# Reading the interface between an antibody Fv and a ferredoxin-type protein

The starting design was an antibody Fv, a pair of heavy and light variable domains, set against a bacterial 4Fe-4S ferredoxin-type domain-containing protein. All structures and binding effects here were predicted by computation, and none was measured.

Target: MAAKGRITVNEAYCKSCGLCVAACPKHVLRISDHLNARGYRPSEQFTEGCIACSMCAMSCPDACIEVYRIKED

Starting design: VH: QITLKESGPTLVKPTQTLTLTCTFSGFSLSTIGAEVSWIRQPPGKALEWLASIHSFGFEFNNPSLKSRLTVTKDTSKNQVVLTMTNMDPVDTATYYCARIGNTTQGSTAFDIWGQGTLVTVSS VL: DIQMTQSPSSLSTSVGDRVTITCRASQDISDVLAWYQQKPGKAPKLLIYAADRLESGVASRFSGSGSGTDFTFTISSLQPEDVATYFCQQGRDLPLTFGQGTKLEIK

This is the structural model for those sequences.
């Protein structure tokens, strides 16, 4: 069974490069509509379906993303 | 500039295994976010998603068909291969390969499609 | 599985008319919905993604709206080349699912 996951983005350091959005095989990330303090729109998880694969975190050049595994069984 | 083309047999007999190849150009499956899917359309009916394969090797199959489907890739040849076992006349359809489009909005929409290949399953 | 239901199943109107097609999802899909045009013997062509975003190279008379479960596709002024079948597709959950289609004809 696939793991259930969740991600968080350190918005202060995100520069809106979009690599994490591209890397997500479940397509649960997008570039948000809000601005961080530096004027970038950080990425966010906008829907359920993360499988905790960490591809988004591994693809982020600014190391902004943490991936958490949610234990259900 | 980006193209996909399906190839394989157009006629198979019931119980045989179908192998279809999608050959593409203008992009690589080694590129972050590259994803190719197989989608079929029985004559006069709705499209049905079959399987997807992602640049990182994640594979997803339609659960209604999962025991019958295998999707693989050969990045060096720019190919994705669908194998579907135990073919039945109800599997007669046009088979497409297609690419997932622009990734900046989390879209799962298919922006580039192959021309399709009709596969008839008949005795 | 998320079922996609289109309305109407067929439609016959005149050149220049406004065309409206609706699509309803059986579950909340946020805005993760695409619209396709398919002409006989050809592959589908992507028109709209993310419910309301026009694909590059697609004529501006095509538009989409909606969020959640109820979505609308509009052709502002029907042209002769728009005769086709139109499909919605949800992209939120696997398996990806398509509407049954709306066949559009000119009177």
């Amino acid at each position: 069974m696939a793991a259930k996951g969740r991600i968080t983005v350190n918005e202060a350091y995100c520069k809106s490069c979009g690599l994490c959005v591209a890397a997500c095989p479940k397509h649960v990330l997008r570039i948000s509509d809000h601005l961080n303090a530096r004027g970038y729109r950080p990425s966010e998880q906008f829907t359920e379906g993360c499988i905790a694969c960490s591809m988004c975190a591994m693809s982020c050049p600014d190391a902004c993303i943490e991936v958490y595994r949610i234990k259900e069984d | 500039q980006i193209t996909l083309k399906e190839s394989g047999p157009t006629l198979v007999k019931p119980t045989q295994t179908l192998t279809l190849t999608c050959t593409f150009s203008g992009f690589s499956l080694s590129t972050i976010g590259a994803e190719v899917s197989w989608i079929r359309q029985p004559p006069g009916k709705a499209l049905e998603w079959l399987a997807s394969i992602h640049s990182f090797g994640f594979e997803f199959n339609n659960p209604s068909l999962k025991s019958r489907l295998t999707v693989t890739k050969d990045t060096s040849k720019n190919q994705v291969v669908l194998t579907m076992t135990n073919m039945d006349p109800v599997d007669t359809a046009t088979y497409y390969c297609a690419r997932i489009g622009n990734t900046t909005q989390g879209s799962t929409a298919f922006d580039i499609w192959g021309q399709g290949t009709l596969v008839t399953v008949s005795s | 599985d998320i079922q996609m239901t289109q309305s109407p199943s067929s439609l016959s109107t005149s050149v220049g008319d406004r065309v409206t097609i609706t699509c309803r999802a059986s579950q909340d899909i946020s805005d993760v919905l695409a619209w396709y045009q398919q002409k006989p013997g050809k592959a589908p062509k992507l028109l709209i993604y993310a419910a309301d975003r026009l694909e590059s190279g697609v004529a501006s008379r095509f538009s989409g709206s909606g969020s959640g479960t109820d979505f609308t596709f509009t052709i502002s002024s029907l042209q002769p080349e728009d005769v086709a079948t139109y499909f919605c597709q949800q992209g939120r959950d696997l398996p990806l699912t398509f509407g049954q289609g709306t066949k559009l004809e000119i009177k």

Numbering runs sequentially along each chain and follows no antibody scheme. Heavy Ile32 in CDR-H1 and heavy His54, Phe56, Phe58 and Phe60 in CDR-H2 covered a largely nonpolar target patch formed by Ala22, Ala23, Pro25, Lys26, Cys53 and Met55. Target His27 formed a hydrogen bond with heavy Glu35 and lay against heavy Thr108. Light Asp31 made a salt bridge with target Arg30, light Val32 rested on target Phe46, and light Arg92 hydrogen-bonded to target Thr47.

## 1. Heavy Phe60 to Leu and heavy Ser107 to Ala

Heavy Phe60 lay against target Pro25 and Lys26, while heavy Ser107 in CDR-H3 grazed target His27. The variant was a poorer predicted binder than the start and was dropped. It had no reliable pose. Leucine may have covered the proline less well than a flat ring, but the two changes cannot be separated.

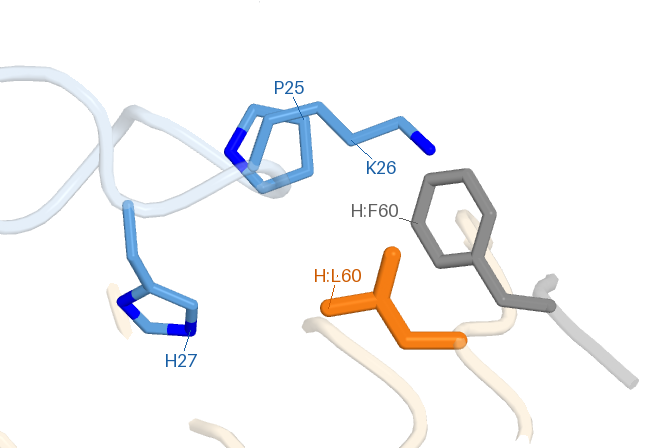
Heavy Phe60 to Leu, with the old side chain gray, the new one orange, and target Pro25, Lys26 and His27 blue. Only one of the repeated predictions is pictured each time, with dashes for its possible hydrogen bonds; the text follows the consensus of the predictions, so the two can differ.

## 2. Heavy His54 to Arg

Heavy His54 sat against target Ala23 and Pro25. With arginine, the modelled interface deteriorated sharply, so the start was retained. No dependable placement emerged; a long, charged side chain probably suited this nonpolar spot badly.

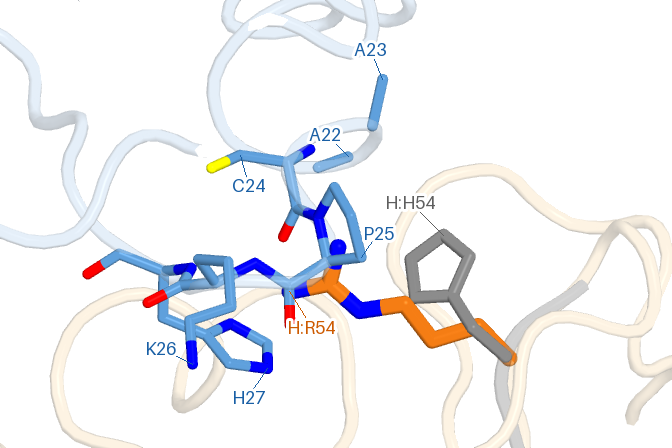
Heavy His54 to Arg, overlaid on the earlier design's pose, beside target Ala22 through His27.

## 3. Heavy Phe58 to Tyr and heavy Phe60 to Tyr

Both rings touched target Pro25, with heavy Phe58 also reaching target Cys53 and Met55, and heavy Phe60 target Lys26. The result was a far poorer predicted binder than the start. Its pose was uncertain. Burying an added hydroxyl without a partner could have been costly at either position.

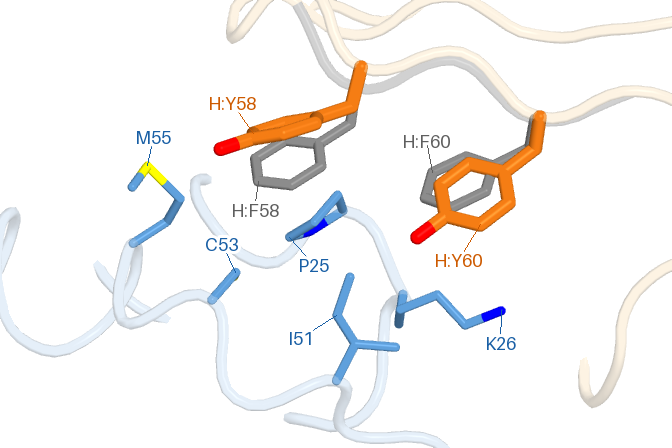
Heavy Phe58 to Tyr and Phe60 to Tyr, overlaid on the earlier design's pose, near target Pro25, Lys26, Cys53 and Met55.

## 4. Heavy Thr104 to Leu

In CDR-H3, heavy Thr104 only brushed target Val21, Arg30 and Ile31. The modelled interface improved, and this became the best design so far. Leucine packed against Ile31, on a target strand, and their backbones formed a hydrogen bond. The longer nonpolar side chain likely helped seat the loop there.

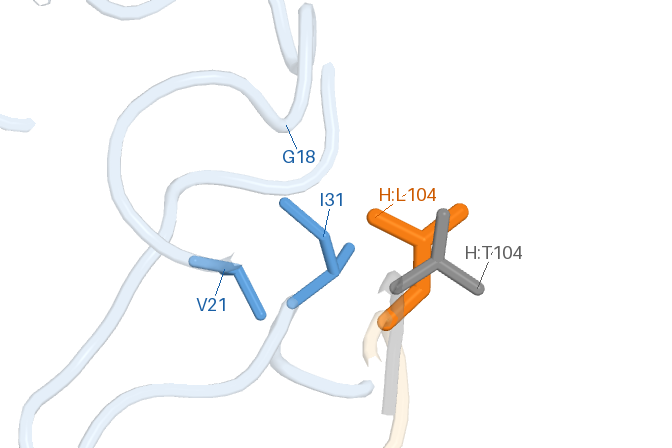
Heavy Thr104 to Leu with target Gly18, Val21 and Ile31.

## 5. Heavy Gly106 to Gln

Heavy Gly106, further along CDR-H3, lightly touched target His27, Leu29, Arg30 and Phe46. Glutamine made a much poorer predicted binder than the best design so far. The complex could not be modelled with confidence. Glycine has no side chain and bends readily, and the loop may have needed either property.

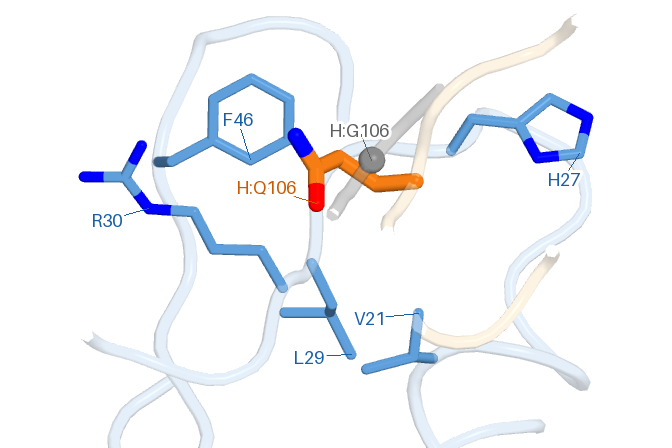
Heavy Gly106 to Gln among target Val21, His27, Leu29, Arg30 and Phe46.

## 6. Heavy Thr108 to His

Heavy Thr108 in CDR-H3 rested against target His27. The modelled interface deteriorated, and threonine stayed. Histidine kept that packing and added a hydrogen bond to the same residue, but heavy Leu104 lost its packing against target Ile31. The larger ring may have shifted the loop.

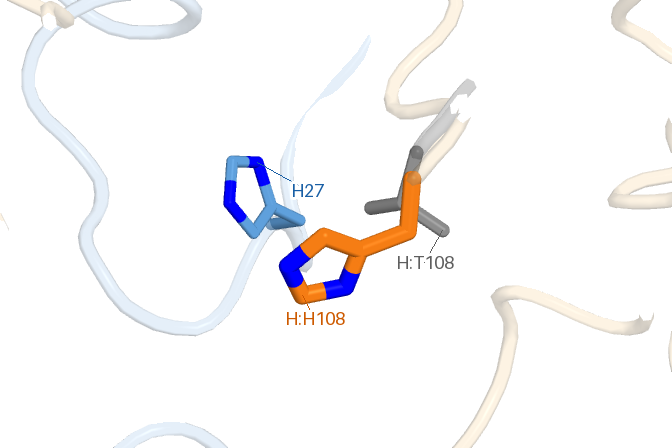
Heavy Thr108 to His beside target His27.

## 7. Heavy His54 to Tyr

In the best design so far, heavy His54 touched target Ala23 and Pro25 and also hydrogen-bonded to the backbone of target Ala22. Tyrosine gave a poorer predicted binder and was set aside. Yet it bonded to the target backbone at Ala22, Ala23 and Cys24 and packed against Ala23 through Pro25, while heavy Leu104 gained contact with target Val21. These contacts do not explain the decline.

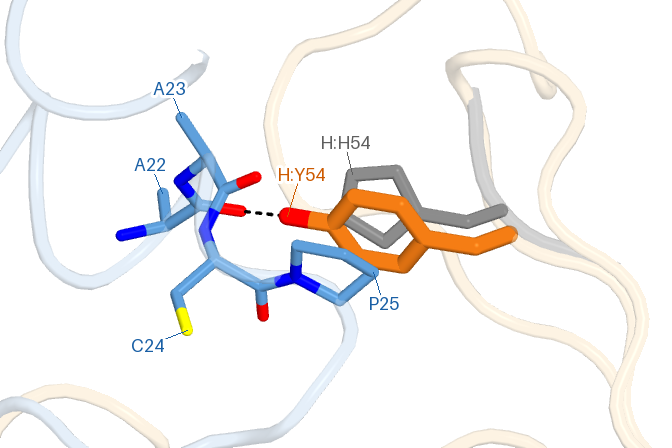
Heavy His54 to Tyr with target Ala22, Ala23, Cys24 and Pro25.

## 8. Heavy His54 to Met

This change replaced the same histidine beside target Ala22, Ala23 and Pro25. The modelled interface deteriorated greatly, leaving histidine in place. Methionine yielded no trustworthy pose. Since both flexible replacements fared worse than tyrosine, the site seemed to prefer a ring, especially a compact one.

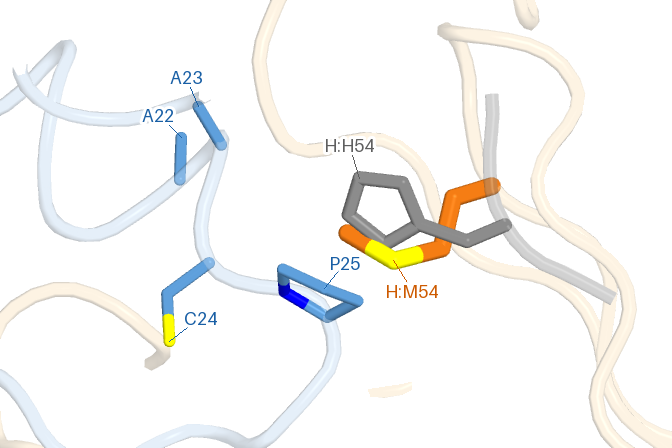
Heavy His54 to Met near target Ala22 through Pro25.

## 9. Heavy Phe58 to Met

Heavy Phe58 now nestled among target Pro25, Ile51, Cys53 and Met55. This variant was a poorer predicted binder and was not kept. Methionine held on to target Pro25 and Cys53 but lost Ile51 and Met55, although heavy His54 gained a hydrogen bond to the backbone of target Ala23. The broad phenyl ring probably filled the patch better.

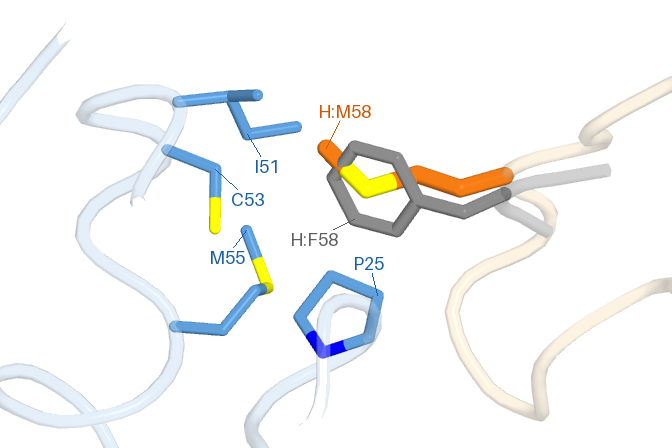
Heavy Phe58 to Met among target Pro25, Ile51, Cys53 and Met55.

## 10. Heavy Ser107 to Gly

Heavy Ser107 had no lasting target contact in the best design so far. Glycine produced a better predicted binder and was carried forward with heavy Leu104. Its backbone hydrogen-bonded to that of target His27, and heavy Ile100 replaced heavy Thr108 in packing against that residue. Glycine's freedom plausibly let the backbones meet.

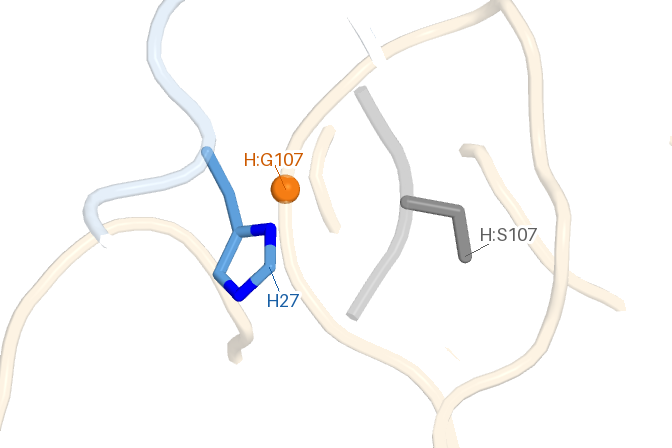
Heavy Ser107 to Gly beside target His27.

## 11. Light Leu94 to Trp

Light Leu94 in CDR-L3 just reached target Lys26. With tryptophan the modelled interface deteriorated, so leucine remained. The new ring lay against target Lys26 and His27, heavy His54 gained a hydrogen bond to the backbone of target Ala22, and light Arg92 packed against target Thr47. Those gains leave the outcome unexplained.

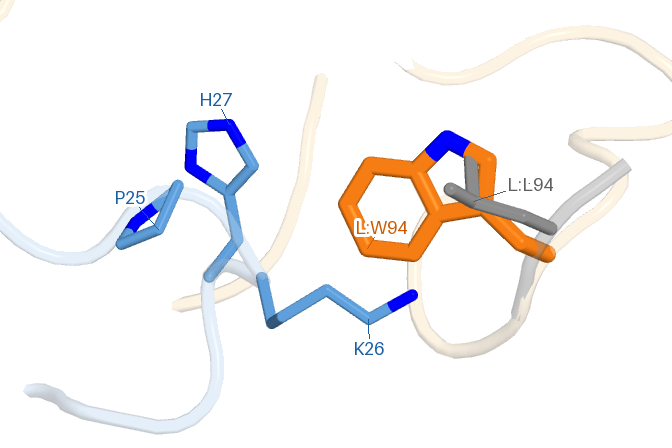
Light Leu94 to Trp with target Pro25, Lys26 and His27.

## 12. Heavy Thr31 to Ala

Heavy Thr31 in CDR-H1 made no consistent contact with the target. The modelled interface was essentially unchanged, and the change was not adopted. Alanine made none either, suggesting that this side chain mattered little.

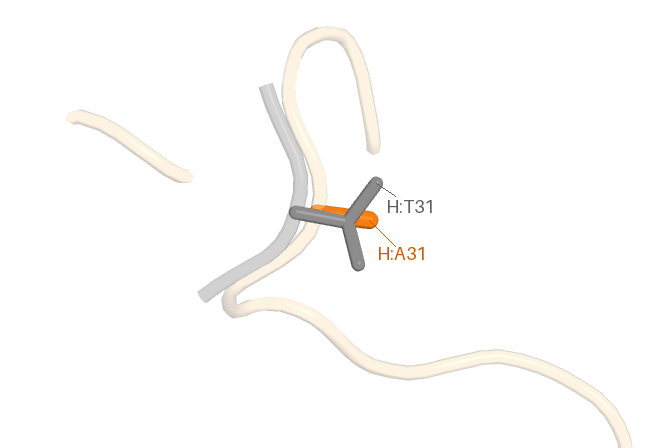
Heavy Thr31 to Ala, with no target residue near enough to draw.

## 13. Heavy Gln105 to Ser

Heavy Gln105 in CDR-H3 skimmed target Arg30 and Phe46. Predicted binding stayed about level, and glutamine was retained. Serine grazed only target Arg30, so the faint contact with Phe46 had apparently contributed little.

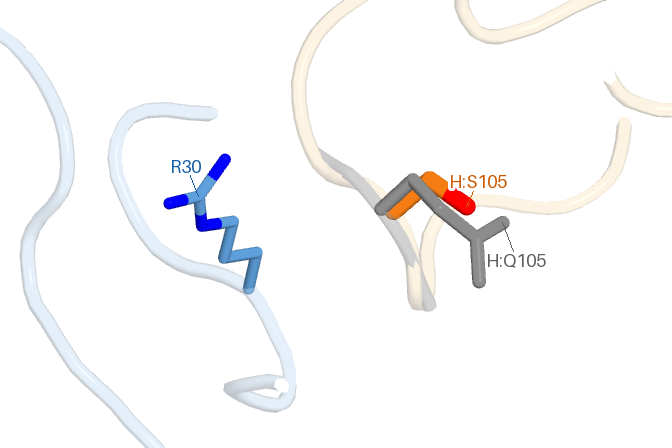
Heavy Gln105 to Ser near target Arg30.

## 14. Light Ser30 to Tyr and light Asp31 to Gly

In CDR-L1, light Ser30 had no stable target contact, and light Asp31 by now only brushed target Arg30. Together the changes improved the modelled interface, giving a new best design so far. Light Tyr30 packed against target Phe46 and Thr47 and used its backbone to hydrogen-bond to target Arg30. Light Gly31 made no lasting contact, while light Arg92 gained packing against target Thr47. The ring may have supplied surface and the glycine flexibility, but neither was tested alone.

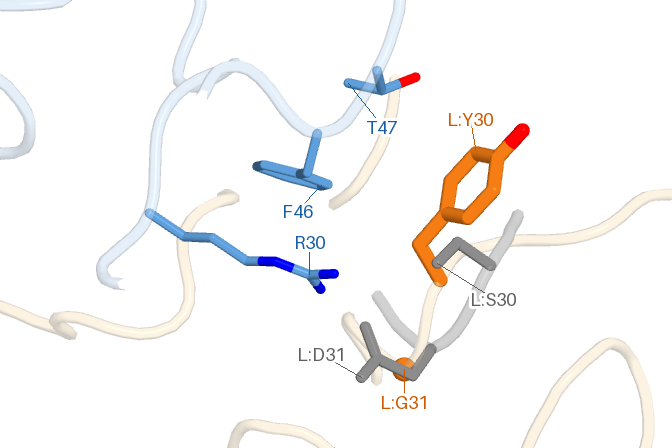
Light Ser30 to Tyr and Asp31 to Gly with target Arg30, Phe46 and Thr47.

## 15. Heavy Phe60 to Gln and light Arg92 to His

Heavy Phe60 covered target Pro25 and Lys26, while light Arg92 in CDR-L3 both packed against and hydrogen-bonded to target Thr47. The pair made a far poorer predicted binder and was discarded. Light His92 preserved both interactions, and heavy Gln60 traded packing for hydrogen bonds to target Lys26 and the Pro25 backbone. Heavy His54 gained a bond to the backbone of target Ala22, but heavy Phe58 lost target Cys53 and Met55, and heavy Ile100 lost target His27. Removing the ring may have loosened this packing, though neither change was isolated.

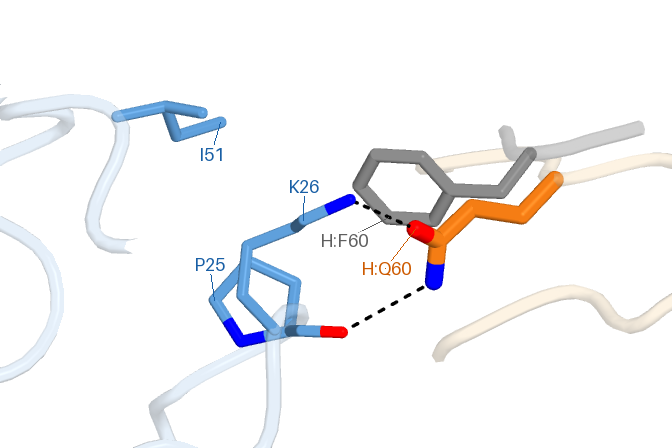
Heavy Phe60 to Gln near target Pro25, Lys26 and Ile51.

## The best design overall

Variant 14 ranked highest, combining heavy Thr104 to Leu, heavy Ser107 to Gly, light Ser30 to Tyr and light Asp31 to Gly. It was a far better predicted binder than the start, with an interface modelled at moderate confidence.

Final design: VH: QITLKESGPTLVKPTQTLTLTCTFSGFSLSTIGAEVSWIRQPPGKALEWLASIHSFGFEFNNPSLKSRLTVTKDTSKNQVVLTMTNMDPVDTATYYCARIGNTLQGGTAFDIWGQGTLVTVSS VL: DIQMTQSPSSLSTSVGDRVTITCRASQDIYGVLAWYQQKPGKAPKLLIYAADRLESGVASRFSGSGSGTDFTFTISSLQPEDVATYFCQQGRDLPLTFGQGTKLEIK

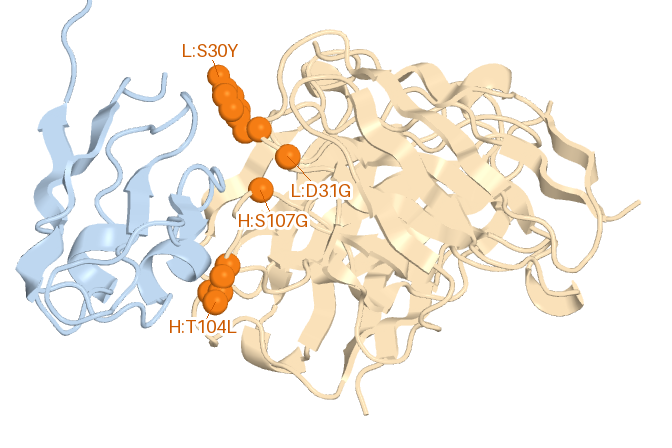
The whole final complex, with the target pale blue, the binder pale orange and side chains differing from the start as orange spheres.

## What this target wants from a binder

The predictions favored nonpolar cover around target Ala23, Pro25 and Met55, supplied by heavy Ile32, phenylalanines at heavy 56, 58 and 60, and a compact histidine at heavy 54. Around target His27, they favored a hydrogen bond from heavy Glu35, packing from heavy Ile100 and a glycine at heavy 107 for backbone pairing. Leucine at heavy 104 suited target Ile31. At target Phe46 and Thr47, the preferred arrangement was aromatic light Tyr30 together with Gly31, supported by nonpolar light Val32 and hydrogen-bonding light Arg92.

The predictions disfavored long, flexible side chains at heavy 54, methionine at heavy 58, and the larger residues tried at heavy 106, heavy 108 and light 94. Every variant replacing heavy Phe60 also fell behind, though each carried a second change. Extra contacts alone were an unreliable guide: the favored variants each added a hydrogen bond from the binder's backbone while leaving the CDR-H2 rings in place.